Designing a Minibinder Against a Cyclic Diguanosine Monophosphate-Binding Protein

The target is a cyclic diguanosine monophosphate-binding protein from Pseudomonadota, and the chain used here may be one domain of it.

Target sequence: MNIPSQGCQRLFSRVPFHAPVRLHLTNQTLDVELLDIALRGALVRIDTAAPVALQEPCRLVLPLATEEDSIEMHGVVVHLEGPNVGISCQDIDVASLTSLRRLLELNTGDAELMDRELSLLFAKR

Starting binder sequence: SEEEEAKRLFKTFDKLFDEFLDVLLELAKDPDDEELKARLAELFEKMSEIYKRLHKFFVEQGDEDKVEDITDHYEFAKKQIQQ

Folding the sequences together gives this model.
């Protein structure tokens, strides 16, 4: 597989982002580290030996700076590699998606920098 | 050029998508607002036209990540319209 999809070649919708998040699984709730997040899913790091299964339904909650706001993503576990767990997004509500897009924009910095990155990607022809 | 047009279209789609989400949030506050419903449909139609062009361009470039990304956003918007 080419590594064009590892966040650095995606437009703006996937950015490395390290924050504490809550992961609700079938029979447990874990405080884990968010490593990466986008519309299609997220990557988290679980530092415990908690049992997590492929295809397990889950709910990821990322609290925002204002306590009344959070990003909630409903998904399933699709990847397990050591402490890393990949989650595929099955459902996200409009408010959460709006907050996610704002968060990703702020973490990518200047809109002109993002525009330059787009120009570089298209110039690769 | 074709690349410059694709860049412009992508930025336009991105802006339309943000407007689409904003209208959805306002519509949740007033679900019977016919002007908001009409605006939502208008935005989706514009996004649909741009999606077709961008999808073709990214497929022709072999850019699987961008195909997936634009498709994810388009399908999200389509799902909201069908509800």
């Amino acid at each position: 597989m080419n590594i064009p999809s590892q966040g650095c070649q995606r437009l703006f919708s996937r950015v490395p982002f390290h924050a504490p998040v809550r992961l609700h699984l079938t029979n447990q709730t874990l405080d884990v580290e968010l490593l990466d997040i986008a519309l299609r899913g997220a990557l988290v790091r679980i530092d415990t030996a908690a049992p997590v299964a492929l295809q397990e339904p889950c709910r990821l909650v990322l609290p925002l700076a204002t306590e009344e706001d959070s990003i909630e993503m409903h998904g399933v576990v699709v990847h397990l590699e050591g402490p890393n767990v990949g989650i595929s997004c099955q459902d996200i509500d409009v408010a959460s998606l709006t907050s996610l897009r704002r968060l990703l924009e702020l973490n990518t910095g200047d809109a002109e920098l993002m525009d330059r990155e787009l120009s570089l990607l298209f110039a690769k022809r | 050029s074709e690349e410059e047009e694709a860049k412009r279209l992508f930025k336009t789609f991105d802006k339309l998508f943000d407007e689409f989400l904003d209208v959805l949030l306002e519509l949740a506050k007033d679900p019977d607002d016919e002007e908001l419903k009409a605006r939502l449909a208008e935005l989706f139609e514009k996004m649909s036209e741009i999606y077709k062009r961008l999808h073709k361009f990214f497929v022709e470039q072999g850019d699987e990540d961008k195909v997936e990304d634009i498709t994810d956003h388009y399908e999200f918007a389509k799902k909201q319209i069908q509800q």

The site combines a nonpolar patch, formed by target L39, I92, V94, A95 and L97 together with T98, with charged target residues such as R40, R101 and D115. The binder, a three-helix protein of 83 residues, meets this surface mainly through helices 1 and 3.

All structures and binding effects described here are computed rather than measured. Each design adds mutations to the working design, the best sequence so far, which at first is the starting binder. Mutations always refer to binder residues.

Design 1. F10H/K66V replaces a helix 1 phenylalanine lying against target F12 and L118, and a helix 3 lysine that grazes target L121. The pair is predicted to diminish binding sharply and is dropped. No reliable bound structure emerges. Histidine may be too polar for its surroundings, though the valine could also be responsible.

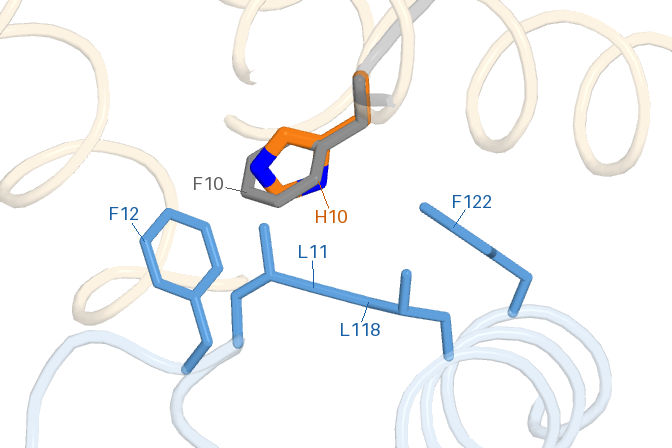
F10H is overlaid on the earlier pose near target F12, L118 and F122, with the old side chain gray, the new one orange and target residues blue. Here and below, any dashes link polar atoms that lie close in one sampled model; the description keeps to bonds found in a majority of the models.

Design 2. In D14F/D69E, the first aspartate forms a salt bridge and a backbone hydrogen bond with target R101, while the second lightly contacts target L11 and S13. The calculation strongly disfavors this design, and it is set aside. The binder cannot be placed with confidence, so the contacts do not reveal which mutation matters.

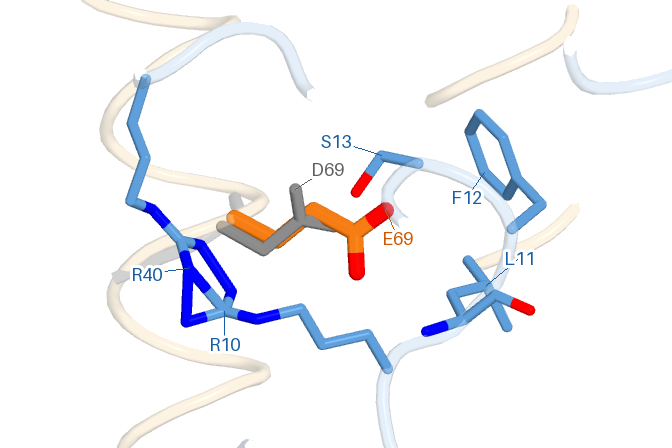
D69E is superimposed on the earlier pose beside target L11, F12 and S13.

Design 3. K11R/L24F alters a lysine paired with target D115 and a leucine resting on target V94, both in helix 1. The design is predicted to bind far more weakly and is not kept. Its placement is uncertain. Since arginine preserves the charge, crowding by the larger ring at position 24 seems the likelier cause.

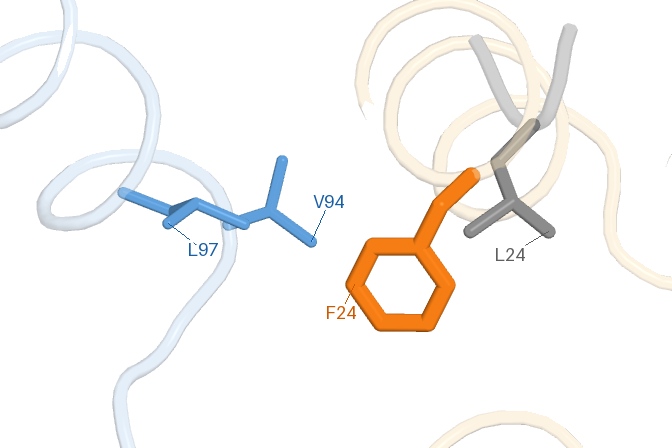
L24F is shown with target V94 and L97.

Design 4. E3W/D14Y puts aromatic rings in place of E3, which skims target F122 and R125, and D14, the partner of target R101. The mutations are expected to reduce affinity greatly and are discarded. Without a dependable model of the complex, the loss cannot be traced to either ring.

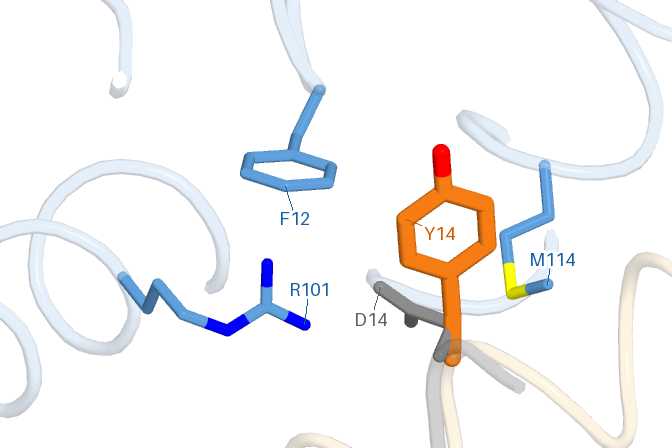
D14Y appears among target F12, R101 and M114.

Design 5. F10Y/D14L/L21F changes three residues along helix 1: F10 against target F12 and L118, D14 paired with target R101, and L21 nestled among target V94, L97 and T98. The combination is predicted to be very harmful and is dropped. No clear binding mode results. One possibility is that a rigid ring fits poorly in the space occupied by L21.

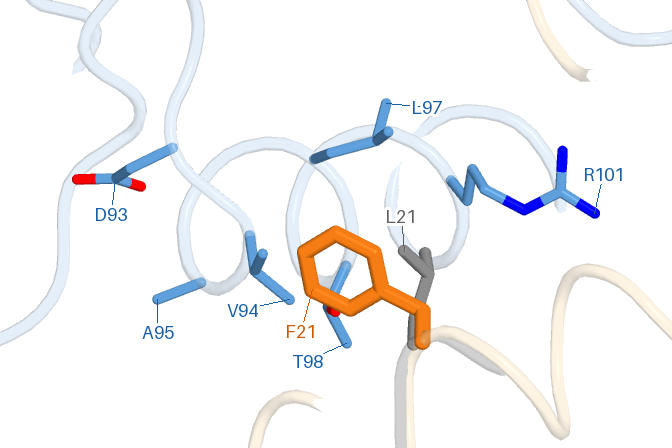
L21F is overlaid on the earlier pose near target V94, L97 and T98.

Design 6. F17Y/D69S adds a hydroxyl to the ring that contacts target L97 and R101, and shortens the aspartate near target L11 and S13. Binding is predicted to diminish steeply, so the starting binder remains the working design. The new contacts are uncertain. Burying a hydroxyl without a hydrogen-bond partner could be costly, as could losing D69.

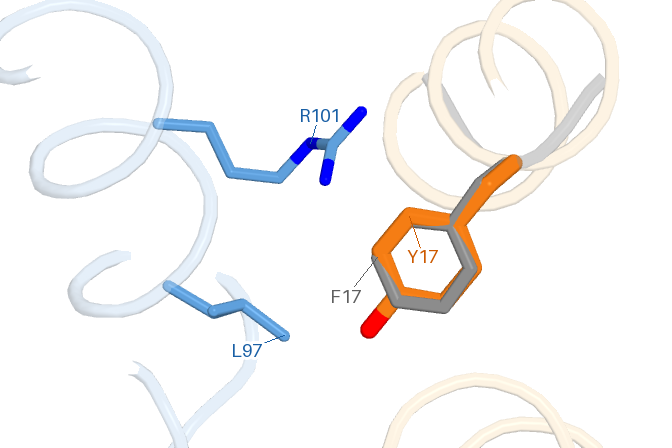
F17Y is placed on the earlier pose beside target L97 and R101.

Design 7. E68Y/H73Y acts on helix 3, where E68 forms salt bridges with target R10 and R40, and H73 lies against target L39 while hydrogen bonding to target R101. The design is predicted to bind more weakly and is not retained. Y68 contacts target R40 without a salt bridge, while Y73 keeps the histidine's interactions and also leans on target R101. The added bulk may suit this face poorly, but the contacts give no clear explanation.

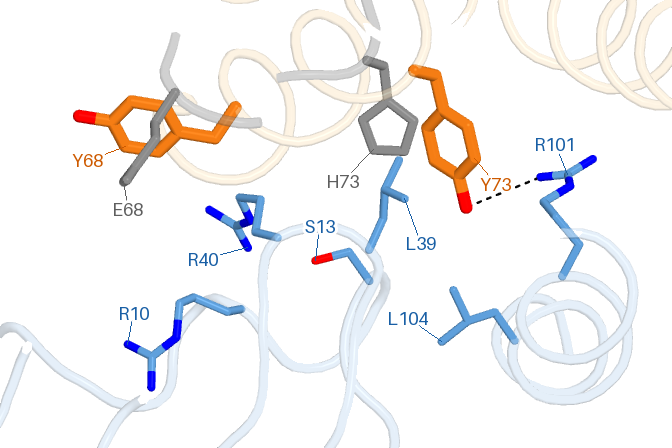
E68Y/H73Y is shown with target R10, L39, R40 and R101.

Design 8. F10Y/L24A modifies the ring beside target F12 and L118 and trims the leucine on target V94. The pair is predicted to boost binding and becomes the working design. Y10 has no persistent target contact, whereas A24 still reaches target V94. A small side chain at position 24 may let helix 1 settle more comfortably, which would agree with design 3, although neither mutation is tested alone.

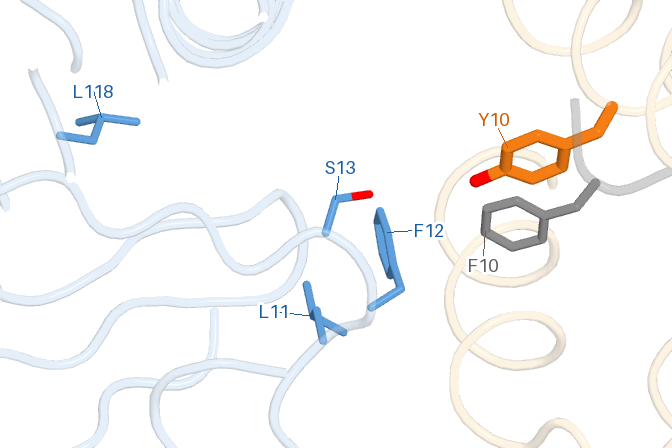
F10Y appears with target L11, F12, S13 and L118.

Design 9. Y10D/L21K introduces charges at Y10, which lacks a lasting target partner, and L21, which now sits against target V94 and L97. This design is heavily disfavored by the calculation and is discarded. It yields no trustworthy complex. Lysine would probably pay a penalty for shedding water at the nonpolar patch, and aspartate may destabilize helix 1.

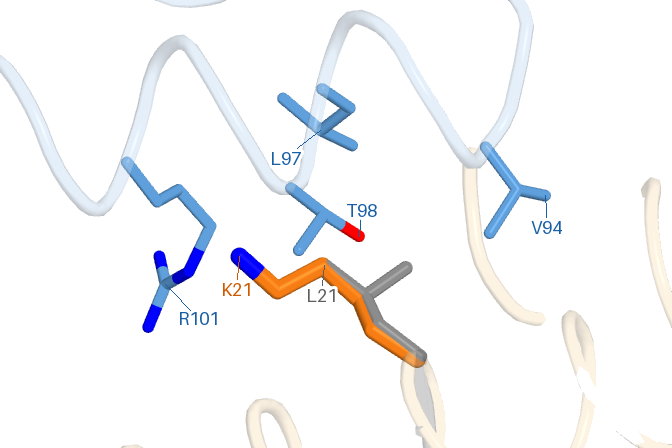
L21K is superimposed on the earlier pose near target V94, L97 and R101.

Design 10. L21I/E68S exchanges the leucine on target V94 and L97 for its isomer and replaces a glutamate that now only brushes target R10 and F12. Much weaker binding is predicted, and the working design stands. No convincing arrangement is found. Isoleucine branches closer to the backbone than leucine, so shape may matter at position 21, though serine's low helix propensity could contribute.

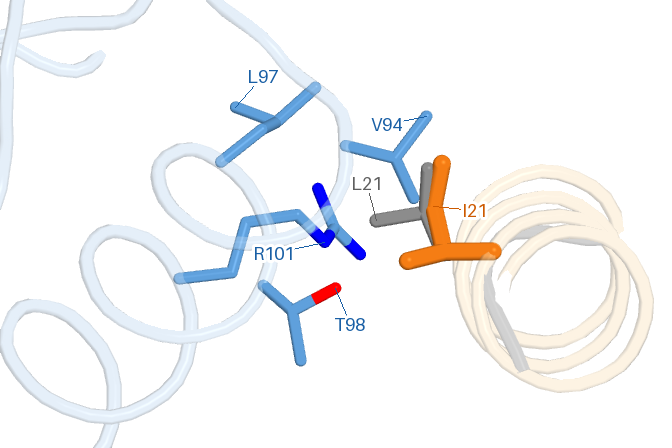
L21I is overlaid on the earlier pose with target V94, L97 and T98.

Design 11. E68D/H73V shortens that same glutamate near target R10 and F12, and removes the histidine that engages target L39 and R101. The mutations are expected to reduce affinity and are not kept. The binder shifts, and D68 forms a salt bridge with target R40, but V73 scarcely reaches target L39 and loses the hydrogen bond. The new ion pair may not compensate for poorer filling at position 73.

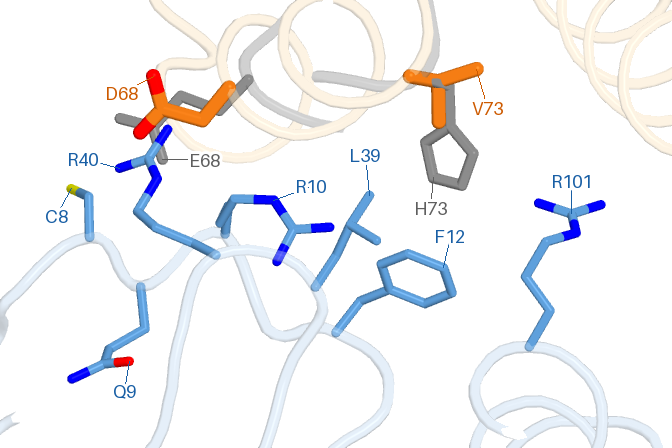
E68D/H73V is drawn with target R10, L39, R40 and R101.

Design 12. D18L/D72E changes two salt-bridging aspartates, D18 at target R101 and D72 at target R40. The pair is predicted to be highly harmful and is dropped. E72 keeps its bridge, while L18 merely rests against target R101. Binder F17 loses contact with that arginine, and binder L21 and L25 both lose target V94. The charge at position 18 may therefore help align helix 1, although the longer E72 could also displace the binder.

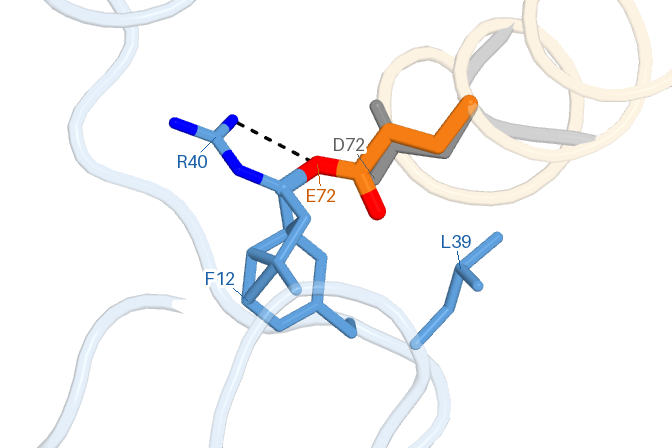
D72E is shown near target F12, L39 and R40, with the old binder overlaid on the new pose.

Design 13. D65W/D69W places tryptophans at two helix 3 positions beside target F12, which D69 now contacts and D65 only grazes. Affinity is expected to fall substantially, and neither mutation is carried forward. The bound geometry is unresolved. Two large rings a turn apart may be more than this edge of the interface can hold.

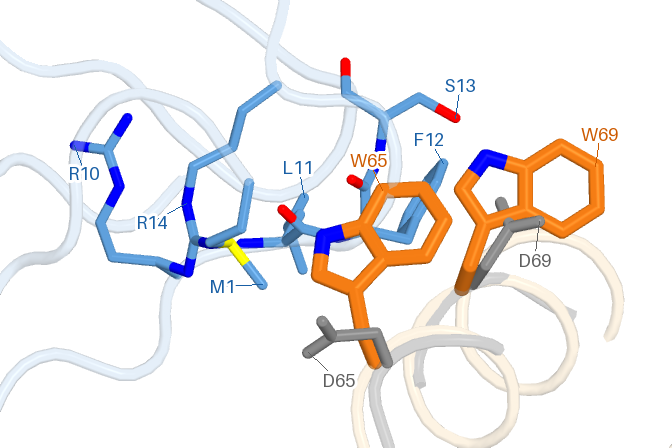
D65W/D69W is placed on the earlier pose near target R10, F12 and S13.

Design 14. K11R/A28E/K66H alters three residues that have no consistent target contact in the working design. The calculation favors the result, which becomes the working design. R11 forms a salt bridge with target D115, E28 and H66 lightly touch target V94 and L121 respectively, and binder L21 regains target T98. Arginine's long reach and broad charged group plausibly help, but the gain belongs to the three mutations together.

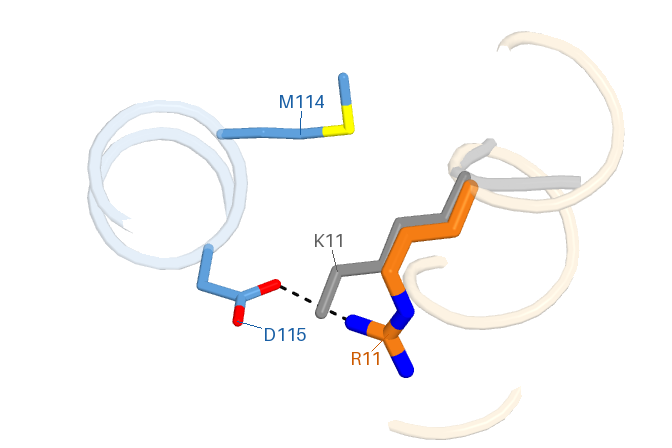
K11R appears beside target M114 and D115, with the old binder overlaid on the new pose.

Design 15. R11K/F17V/D18E changes the arginine paired with target D115, the ring against target L97 and R101, and the aspartate that bridges to target R101 close to the like-charged target E105. The set is predicted to be harmless but no improvement, so it is not adopted. The binder shifts: K11 has no stable partner, V17 retains only target R101, and E18 just reaches that arginine. Binder L21 and L25 also lose target T98. Reduced repulsion from target E105 might offset these losses, but the contacts do not fully explain the result.

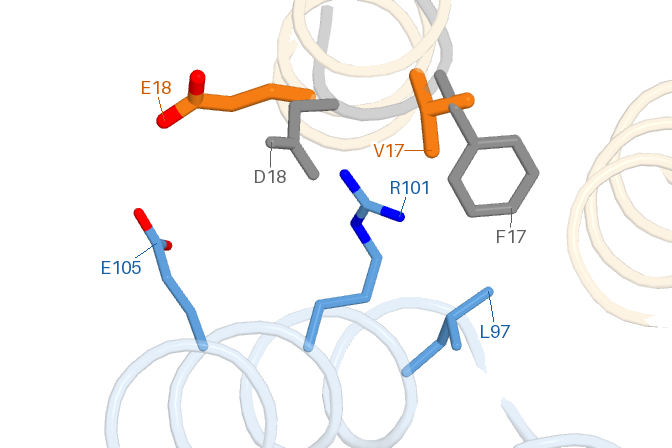
F17V/D18E is shown with target L97, R101 and E105.

Design 16. E3L/K7R modifies the start of helix 1, where both residues lie against target F122 and K7 hydrogen bonds to target S119. Predicted binding is essentially unchanged, and the working design stays. L3 keeps the contact with target F122, while R7 only skims target L118 and S119. This end of the helix appears fairly tolerant.

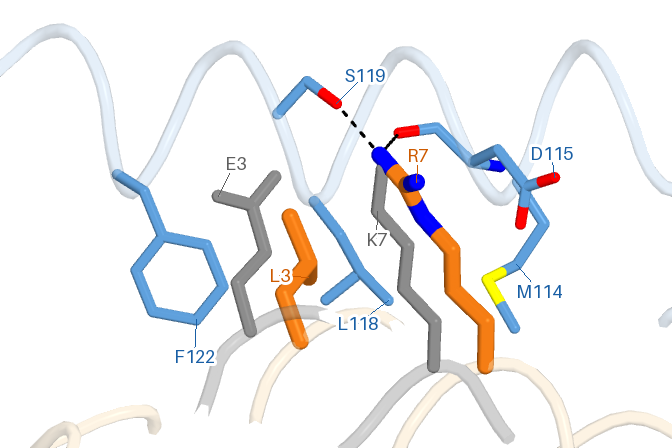
E3L/K7R is drawn with target L118, S119 and F122.

Design 17. D14N/F76L neutralizes an aspartate that pairs with target R101 near target E105, and shrinks a helix 3 residue spanning target L39, I92, V94 and L97. The design is predicted to bind much more weakly and is discarded. N14 grazes target F12 and R101, and L76 reaches only target L39 and L97. The binder moves, bringing its K7 to target G7 and its Y10 and F58 to target C8, while its L25 leaves target T98. Leucine may cover too little of the patch to hold the orientation, though its effect is not isolated.

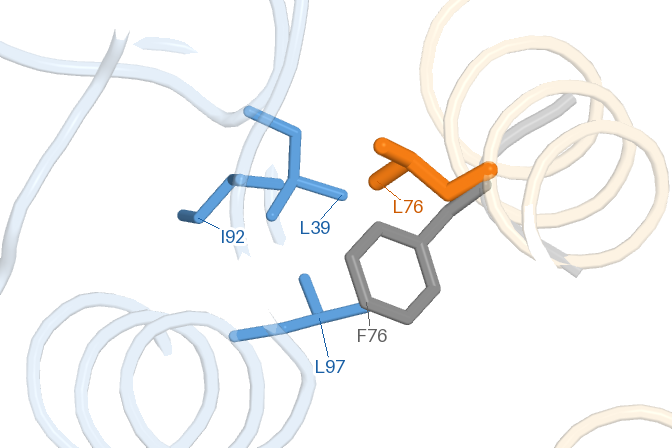
F76L appears with target L39, I92 and L97, with the old binder overlaid on the new pose.

Design 18. D14F/E68N removes two negative charges: D14, paired with target R101 but close to target E105, and E68, now bridging to target R10 and R40. The mutations are expected to enhance affinity and join the working design. F14 lies against target R101 and N68 against target R40, while binder H73 loses its hydrogen bond to target R101. An aromatic ring can interact with arginine without repelling a nearby glutamate, which may explain the gain. D14F is also part of the disfavored design 2, so its value seems to depend on the accompanying mutations.

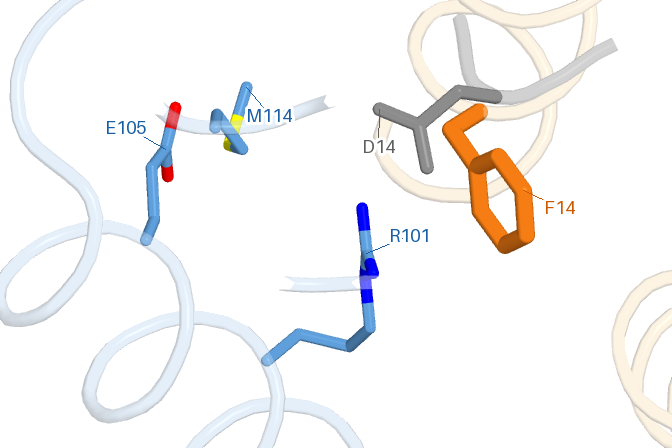
D14F is shown with target R101, E105 and M114.

Design 18 is the best overall. It carries F10Y/K11R/D14F/L24A/A28E/K66H/E68N, has a confidently modelled interface, and is predicted to bind far more tightly than the starting binder.

Final binder sequence: SEEEEAKRLYRTFFKLFDEFLDVALELEKDPDDEELKARLAELFEKMSEIYKRLHKFFVEQGDEDHVNDITDHYEFAKKQIQQ

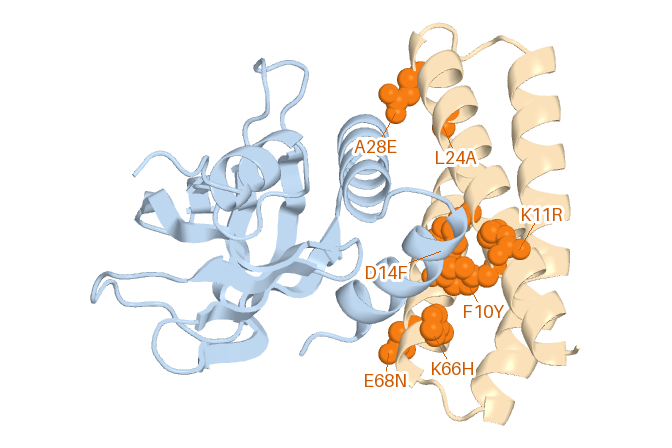
The final complex shows the target in pale blue and the binder in pale orange, with side chains that differ from the start as orange spheres.

The predictions favor a binder that covers the target's nonpolar patch with side chains of closely matched size. Leucines at binder positions 21 and 25 together cover target V94, A95, L97 and T98, with a small alanine beside them at 24. From helix 3, phenylalanine at 76 spans target I92, V94 and L97, and histidine at 73 meets target L39.

Around this core, the favored design surrounds target R101 with phenylalanines at 14 and 17 and an aspartate at 18, although valine at 17 and glutamate at 18 are tolerated in one combination. Aspartate at 72 and a neutral asparagine at 68 meet target R40, and arginine at 11 pairs with target D115. Not every salt bridge needs preserving, since the best design gives up those at 14 and 68.

Because every design combines mutations, the cautions are inferences. The predictions argue against a charged or differently shaped residue at 21, a smaller one at 76, a nonpolar one at 18, tyrosine at 17, and large rings at 24 or at 65 and 69. They also favor keeping aspartate at 69, histidine at 73, and phenylalanine or tyrosine at 10.